The target is a bacterial polymerase beta nucleotidyltransferase domain-containing protein.

Target sequence: MISDHEKQAILGVCEKYHVEKVLLFGSSQIPNVKANDIDLAVEGVADKDFFNFYADLMFAVDKPVDLIDLKKDSKFNRLIKHTGTVIYG

Starting antibody Fv, numbered sequentially along each chain: VH: QVQLQQSGPRLVRPSQTLSLTCAISGDSSPNYFYTWSWIRQSPSRGLEWLGRTYLFGSSPDDYAVSVKSRITVNPDTSRNQFTLQLNSVTPEDTALYYCARLSFNRSKGKAKIDYWGQGTLVTVSS VL: QSALTQPASVSGSPGQSITISCTGTSSDVGYFNRVSWYQQHPDKAPKVLLYEVSERPSGVSSRFSGSKSGNTASLTISGLQAEDQADYHCSSLSYTLSWVFGGGTKLTVL

Modelled complex:
């Protein structure tokens, strides 16, 4: 699970980029399990800004971040949408 | 190898705009993210981070609160460079100005400022 | 004026170890592990010695080491050499994602 400070930092970056939605997935959403990485999925980031958004997320937290763009339709992205925890949007 | 080459006027009058350019040459890696900053140094304040930009996209930039109302950092992707504009300067803005690269290792989530320009001493004086 | 507090100067003899402190707050040094140290010789740009508290870039001597406890980070230089005479700056990322610097420390090798 991510900490409250990590969550607030991520929300700040989401507001900066005016993204539509961000979800936690994988081990990051599990209560009572300390995650070494933060797994996030985003909706509503333009392709040209995706890497800047990703870099700012890594700035804001003190861990590796895996960022998935939900724009593409895939089996994996559909699974994230169904099982992930919405934290923004 | 990366080089940051600075250019711009060395004397600026009070109330005018200080403008500097940082030209970037050398390799980049897909394993890293890069941001580009201006940092200045003065005897009274030491090193002071002013702001950062990305070369690509339309992302919002980040600026230090102390200069936020007067500063713009602009990328110029076509020339592989970025600029500093600091408006309404006073003698307090006299400093040695550096451009710098911050690199983020994508897999490790670790960041460092790994390259600095040569420095440009800008004097604000009548 | 500097956001982080460093001693203005330190000195040591060749072969000795010295430590330079960098004290901030829970909003910067105490918030992230994004603390860096820079060496600056006269008329030169700063050069990174350590980042992420204790990581050494390639080409930096293992005589340079770093640590952090609470709101204070430390740079230790062991086996002091004449070439270590320089200014040393610490920096930290603050919770607002701004970099803040210490006032700098002048190291004299006697």
């Amino acid at each position: 699970m991510i900490s409250d400070h990590e969550k607030q930092a991520i929300l700040g970056v989401c507001e900066k980029y005016h993204v539509e939605k961000v979800l936690l997935f994988g081990s990051s959403q599990i209560p009572n399990v300390k995650a070494n990485d933060i797994d996030l999925a985003v909706e509503g980031v333009a392709d040209k800004d995706f890497f800047n958004f990703y870099a700012d997320l890594m700035f804001a937290v003190d861990k590796p971040v895996d960022l998935i763009d939900l724009k593409k339709d895939s089996k994996f992205n559909r699974l994230i949408k169904h099982t992930g925890t919405v934290i923004y949007g | 190898q990366v080089q940051l080459q600075q250019s711009g006027p060395r004397l600026v009058r009070p109330s005018q705009t200080l403008s500097l350019t940082c030209a970037i040459s050398g390799d980049s890696s897909p394993n890293y993210f890069y941001t580009w900053s201006w940092i200045r140094q003065s005897p009274s304040r030491g090193l002071e981070w002013l702001g950062r930009t990305y070369l690509f996209g339309s992302s919002p930039d980040d600026y230090a609160v102390s200069v936020k109302s007067r500063i713009t950092v602009n990328p110029d992707t076509s020339r592989n460079q970025f600029t500093l504009q600091l408006n309404s300067v006073t003698p307090e803005d006299t400093a040695l100005y550096y451009c710098a690269r911050l690199s983020f290792n994508r897999s490790k989530g670790k960041a460092k400022i790994d390259y600095w320009g040569q420095g440009t001493l800008v004097t604000v004086s009548s | 004026q500097s956001a982080l507090t460093q001693p203005a100067s330190v000195s040591g003899s060749p072969g000795q170890s010295i430590t330079i402190s960098c004290t901030g707050t829970s909003s910067d040094v105490g918030y992230f592990n994004r603390v860096s140290w820079y060496q600056q010789h006269p008329d030169k740009a700063p050069k990174v010695l350590l980042y992420e508290v204790s990581e050494r870039p390639s080409g930096v001597s293992s005589r340079f080491s770093g640590s952090k406890s609470g709101n204070t980070a430390s740079l230790t230089i062991s086996g002091l050499q004449a070439e270590d005479q320089a200014d040393y700056h610490c920096s930290s990322l603050s919770y607002t994602l701004s970099w803040v610097f210490g006032g700098g420390t002048k190291l004299t090798v006697l």

All structures and binding changes described here are predictions of a computational model, not experimental observations.

Design 1 combines VL Tyr31 to Ser with VL Arg34 to His, and its predicted affinity falls below that of the starting design. In CDR-L1, Tyr31 rests against target His5, while Arg34 hydrogen-bonds to the backbone of target Met58 and Val61. The shorter replacements probably cannot reach these partners, although the variant cannot be placed reliably and neither swap is tested alone. The starting design remains the current lead.

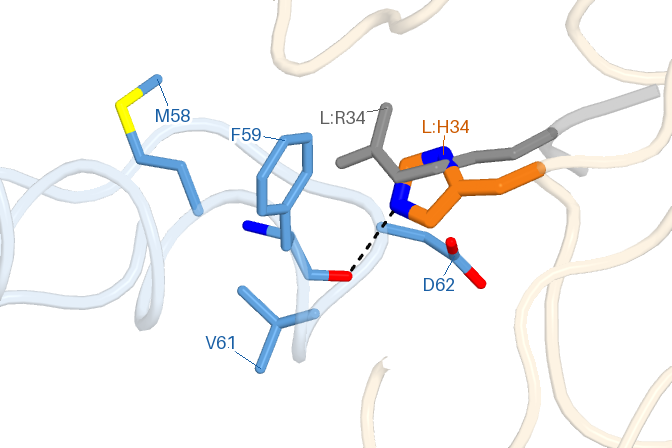
VL Arg34 to His near target Met58, Phe59, Val61 and Asp62, with the old side chain in gray, the new one in orange and target residues in blue. These views use one predicted model apiece and draw its polar contacts as dashes; the text goes by what most predictions agree on, which may be fewer bonds.

In design 2, VH Tyr54 to Gln is predicted to render the binder far less sticky toward the target. This CDR-H2 tyrosine lies across target Asn52, Ala55 and Asp56 on a helix and hydrogen-bonds to Asp56. Glutamine can also form hydrogen bonds, but it lacks the broad ring that seems to suit this surface. The swap is dropped.

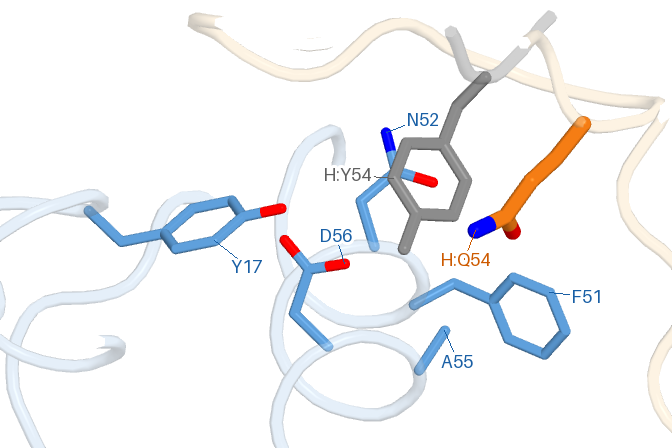
VH Tyr54 to Gln near target Asn52, Ala55 and Asp56.

Design 3, VH Phe104 to Glu, behaves in the model as a severely compromised binder and is set aside. The CDR-H3 phenylalanine sits against target Met58 and Phe59. Burying a carboxylate beside these nonpolar side chains would strip it of water without supplying a partner, which probably explains the loss.

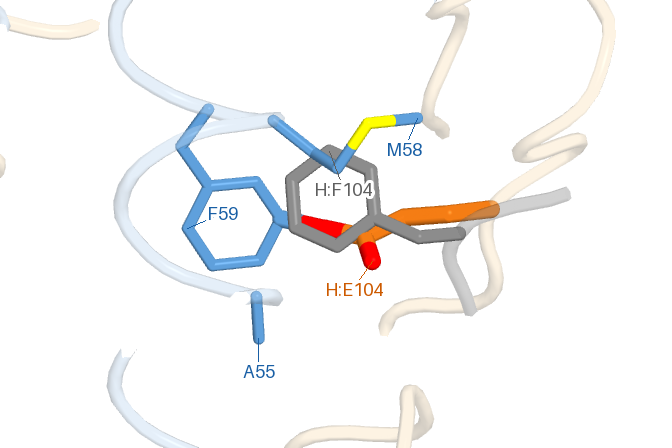
VH Phe104 to Glu beside target Ala55, Met58 and Phe59.

If we introduce VL Phe32 to Pro, as in design 4, predicted binding holds steady. Proline keeps this CDR-L1 position's contact with target Ala60 and adds Val61. Elsewhere, gains such as VH Thr35 meeting target Phe59 appear to offset losses such as the backbone hydrogen bond from VL Asn33 to target Asp62. The current lead keeps phenylalanine.

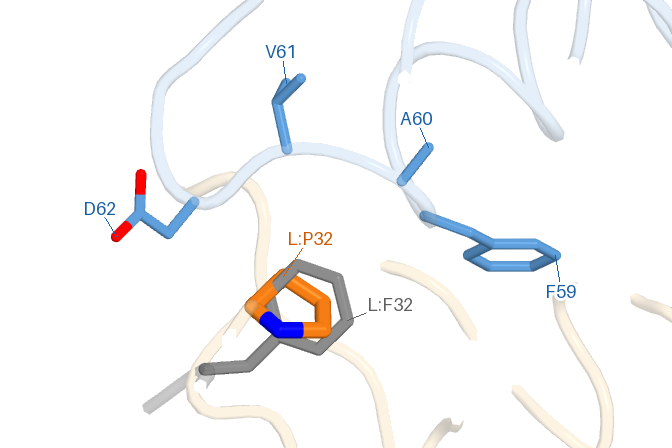
VL Phe32 to Pro with target Phe59, Ala60, Val61 and Asp62.

For design 5, VL Asn33 to Gly, computed affinity decreases sharply. The CDR-L1 asparagine hydrogen-bonds to Asp62, in a target loop, through both its side chain and its backbone. Glycine removes the side-chain amide and may leave the backbone too flexible to hold the other bond. Asparagine is retained.

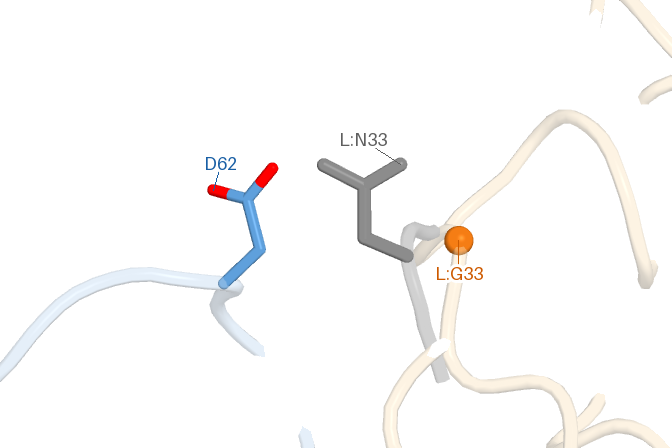
VL Asn33 to Gly next to target Asp62.

In design 6, VH Ser59 to His and VL Arg34 to His together make the modelled binder much less sticky. The CDR-H2 serine fits against target Tyr17 and Asn52 and hydrogen-bonds to the latter, so a ring may crowd the site. The VL swap again removes an arginine that binds the target backbone. Its presence in design 1 as well casts suspicion on it without isolating its effect. Neither swap is kept.

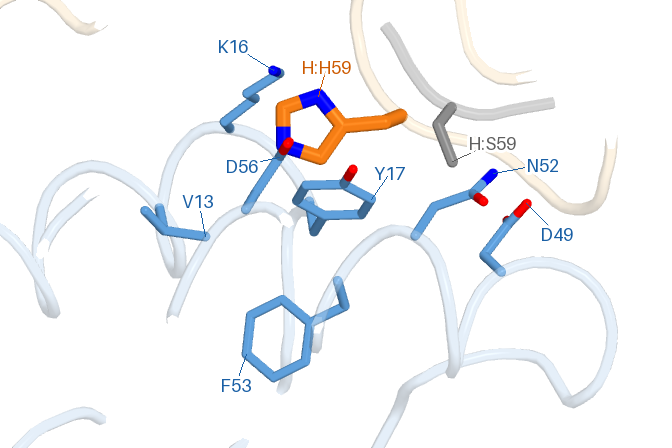
VH Ser59 to His, laid onto the earlier design's pose, among target Lys16, Tyr17, Asp49 and Asn52.

Design 7, VH Thr35 to Ser, is predicted to behave as an improved binder and becomes the current lead. Neither residue makes a persistent target contact from this CDR-H1 position, so the contacts do not explain the gain. Losing a methyl group may ease the fit of neighbouring side chains near target Phe59.

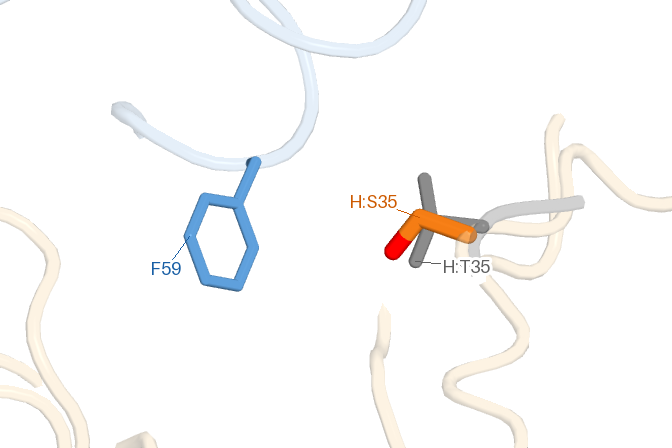
VH Thr35 to Ser with target Phe59.

If we introduce VH Tyr54 to Asn, giving design 8, the model shows far looser binding than for the current lead. Asparagine is probably too short to cover target Asn52 and Ala55 while reaching Asp56. As with glutamine, an amide does not stand in for the phenol ring, and tyrosine stays.

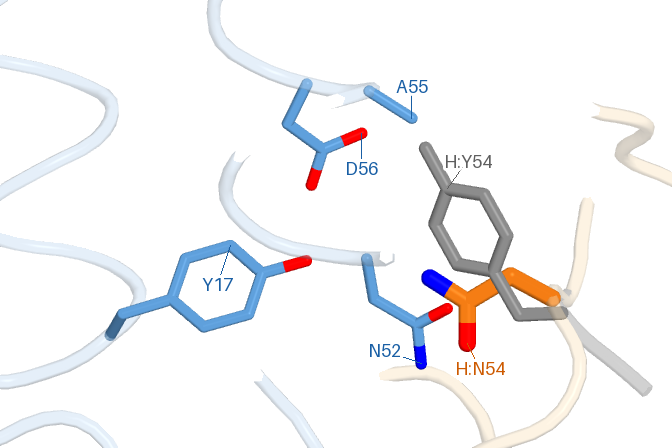
VH Tyr54 to Asn, superimposed on the earlier design's pose, with target Tyr17, Asn52, Ala55 and Asp56.

The predicted affinity of design 9, VH Ser58 to Lys, is maintained. In CDR-H2, the serine side chain hydrogen-bonds to target Lys48 and Asp49. Lysine instead lies along target Tyr17 and Asp49 and bonds to the Tyr17 backbone, while its own backbone engages target Asp49 and Asn52. The adjacent VH Ser59 loses contacts with the same residues, suggesting an even trade. The swap is not adopted.

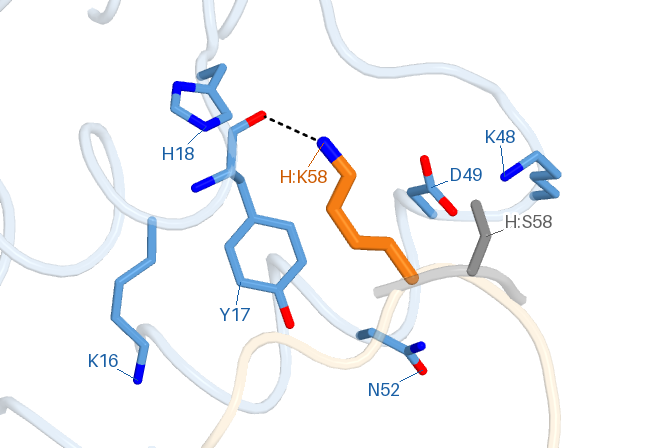
VH Ser58 to Lys among target Tyr17, Lys48, Asp49 and Asn52.

In design 10, VH Ser107 to Asp leaves the binder no more or less sticky in the prediction. Either residue at this CDR-H3 position only grazes target Pro64, so the new charge presumably stays in water. The current lead is unchanged.

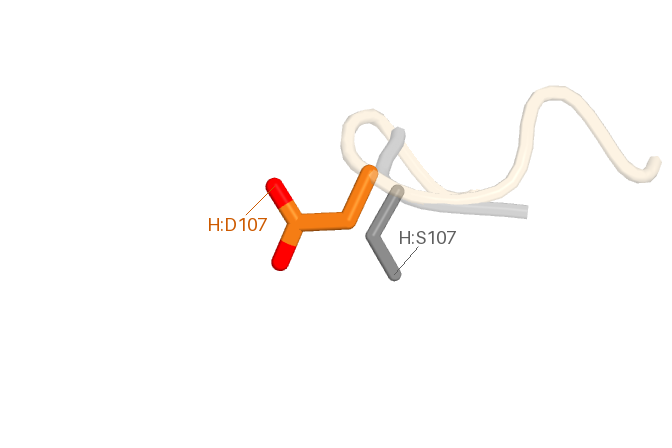
VH Ser107 to Asp, with no target residue close enough to be drawn.

Design 11, VH Ser58 to Asn, is modelled as a binder equivalent to the current lead and is not carried forward. The side-chain hydrogen bonds to target Lys48 and Asp49 disappear, and VH Ser59 again loses contacts, but the asparagine backbone binds target Asp49 and Asn52. Together with design 9, this suggests that the main chain matters more here than the side chain.

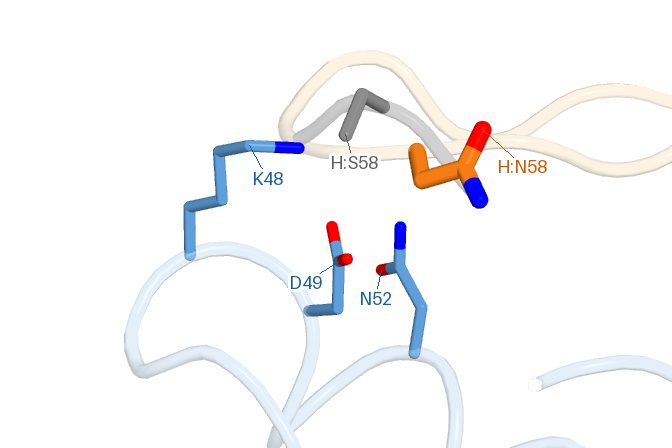
VH Ser58 to Asn beside target Lys48, Asp49 and Asn52.

If we introduce both VH Arg52 to Glu and VH Ser107 to Tyr, in design 12, the expected result is much looser binding. The CDR-H2 arginine forms a salt bridge with target Asp56 and touches Phe59, although it also lies near the like-charged target Lys16. Glutamate would turn that salt bridge into repulsion. This seems a likelier cause than the swap at VH 107, which only skims target Pro64, but the two are not separated. Both are discarded.

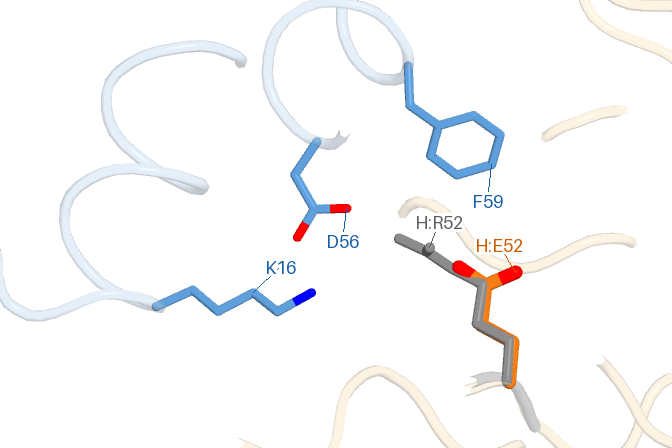
VH Arg52 to Glu, laid onto the earlier design's pose, with target Lys16, Asp56 and Phe59.

For design 13, VH Phe104 to Val, predicted affinity increases. Valine preserves the nonpolar contact with target Phe59, and VH Ala111 now reaches that ring too. VL Arg34 gives up its bond to the target Val61 backbone and gains a salt bridge with target Asp62. A smaller side chain that, unlike glutamate, remains hydrophobic may let the surfaces settle closer together. This design becomes the current lead.

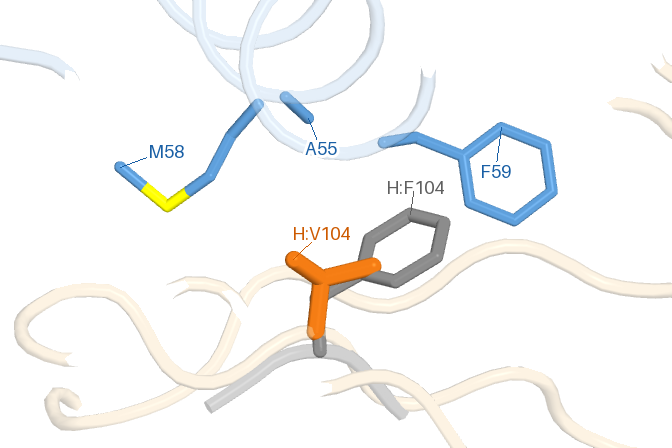
VH Phe104 to Val beside target Ala55, Met58 and Phe59.

In design 14, VH Leu102 to Ala and VH Lys108 to Thr are predicted to render the binder stickier, and both enter the current lead. Within CDR-H3, alanine still touches target Phe59, and threonine, like lysine, only brushes target Lys63 and Pro64. VH Ser35 now meets target Phe59, while VH Arg52 loses that contact and its salt bridge to target Asp56. Alanine may give the ring more room, and threonine may relieve repulsion from target Lys63, but neither swap can be credited alone.

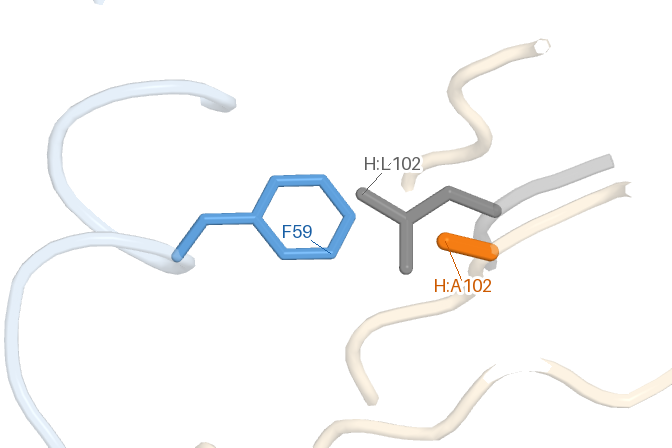
VH Leu102 to Ala next to target Phe59.

Design 15, VH Tyr54 to Glu, behaves as a greatly weakened binder in the model and is rejected. The swap removes the ring that covers target Asn52 and Ala55 and would bring a negative charge toward target Asp56. Since the neutral amides also fare badly, loss of the tyrosine is probably the common cause, with repulsion a possible further cost.

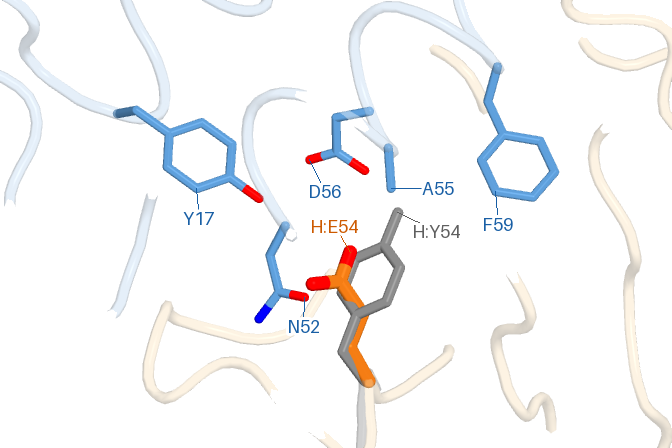
VH Tyr54 to Glu, superimposed on the earlier design's pose, near target Asn52, Ala55 and Asp56.

If we introduce VH Val104 to Trp, as in design 16, computed binding becomes far looser. Valine nestles against target Met58 and Phe59, whereas the tryptophan variant has no well-defined bound arrangement. The indole is probably too bulky, in keeping with the earlier preference for valine over phenylalanine. Valine stays.

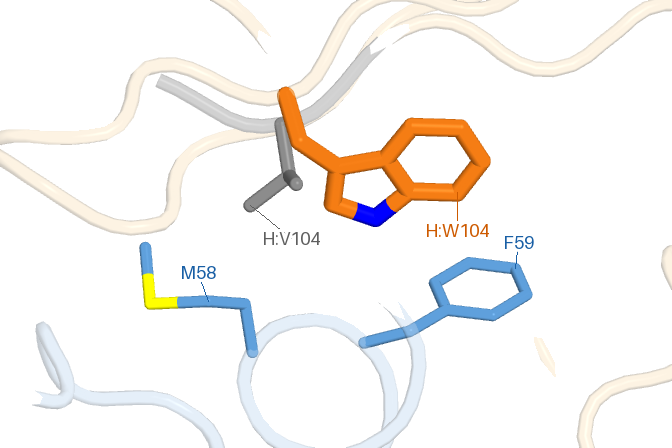
VH Val104 to Trp with target Met58 and Phe59.

Design 17 pairs VH Ser35 to Ala with VL Tyr95 to Phe, and its predicted affinity is maintained. Each swap removes a hydroxyl group. Alanine still contacts target Phe59, and the CDR-L3 ring still rests on target Gln8 and Ala9, though without its hydrogen bond to Gln8. Neither hydroxyl appears essential, unless opposing effects cancel. The current lead keeps serine and tyrosine.

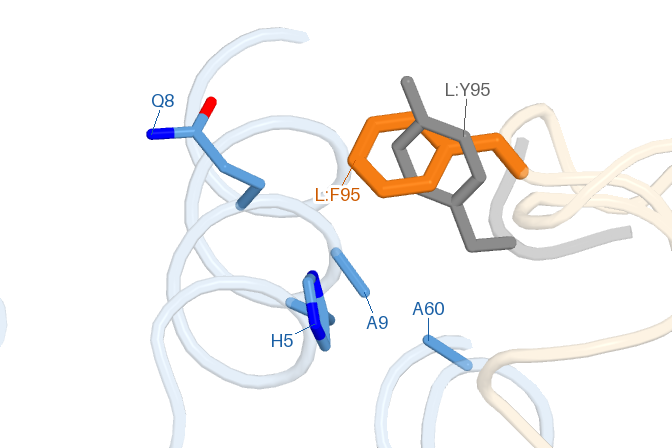
VL Tyr95 to Phe among target His5, Gln8, Ala9 and Ala60.

In design 18, VH Phe56 to Thr is predicted to leave the binder about as sticky as the current lead. This CDR-H2 position hydrogen-bonds to target Asn52 through its backbone, which threonine does as well. The neighbouring VH Ser58 and Ser59 rearrange their hydrogen bonds with little apparent net effect. The swap is not taken up.

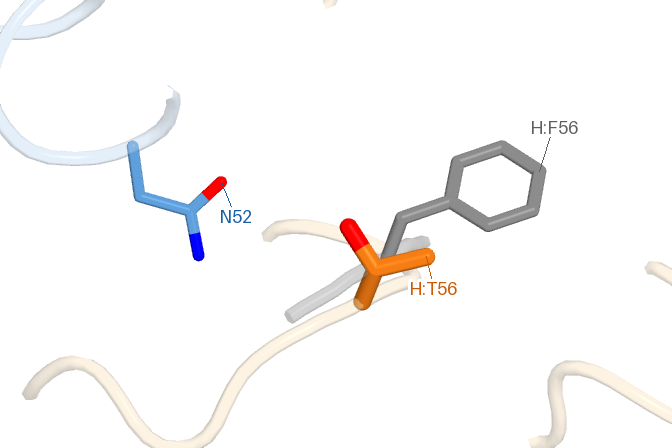
VH Phe56 to Thr next to target Asn52.

The best design overall is design 14, which carries VH Thr35 to Ser, Leu102 to Ala, Phe104 to Val and Lys108 to Thr, with VL unchanged. It is predicted to bind far better than the starting design, and its interface is modelled with confidence.

Its sequence is: VH: QVQLQQSGPRLVRPSQTLSLTCAISGDSSPNYFYSWSWIRQSPSRGLEWLGRTYLFGSSPDDYAVSVKSRITVNPDTSRNQFTLQLNSVTPEDTALYYCARASVNRSTGKAKIDYWGQGTLVTVSS VL: QSALTQPASVSGSPGQSITISCTGTSSDVGYFNRVSWYQQHPDKAPKVLLYEVSERPSGVSSRFSGSKSGNTASLTISGLQAEDQADYHCSSLSYTLSWVFGGGTKLTVL

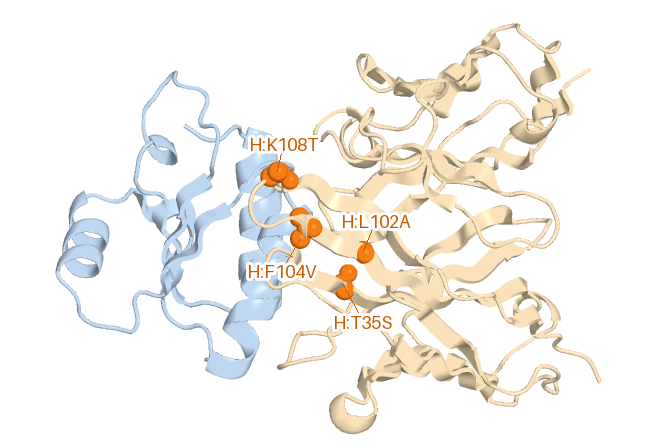
The whole final complex, with the target in pale blue, the binder in pale orange and the side chains that differ from the start as orange spheres.

The predictions favor a binder that surrounds target Phe59 and the adjacent Met58 with a roomy, mostly nonpolar pocket. This means a small residue at VH 35 and a compact hydrophobic one at VH 104, joined in the best design by VH Phe33, Ala102 and Ala111 and by VL Leu93 and Leu97. Beside this pocket, they favor tyrosine at VH 54 to cover the helix and bond to target Asp56, asparagine at VL 33 to engage target Asp62, and probably arginine at VL 34 to reach the target backbone. VH 56 and 58 can work through their backbones and accept other side chains, while VL 32 tolerates proline and VH 107 tolerates aspartate.

The predictions disfavor a negative charge or a very large ring at VH 104, amide or acidic replacements for VH Tyr54, and glycine at VL 33. On the weaker evidence of paired swaps, they also argue against glutamate at VH 52, facing target Asp56, and against histidine at VH 59 or VL 34.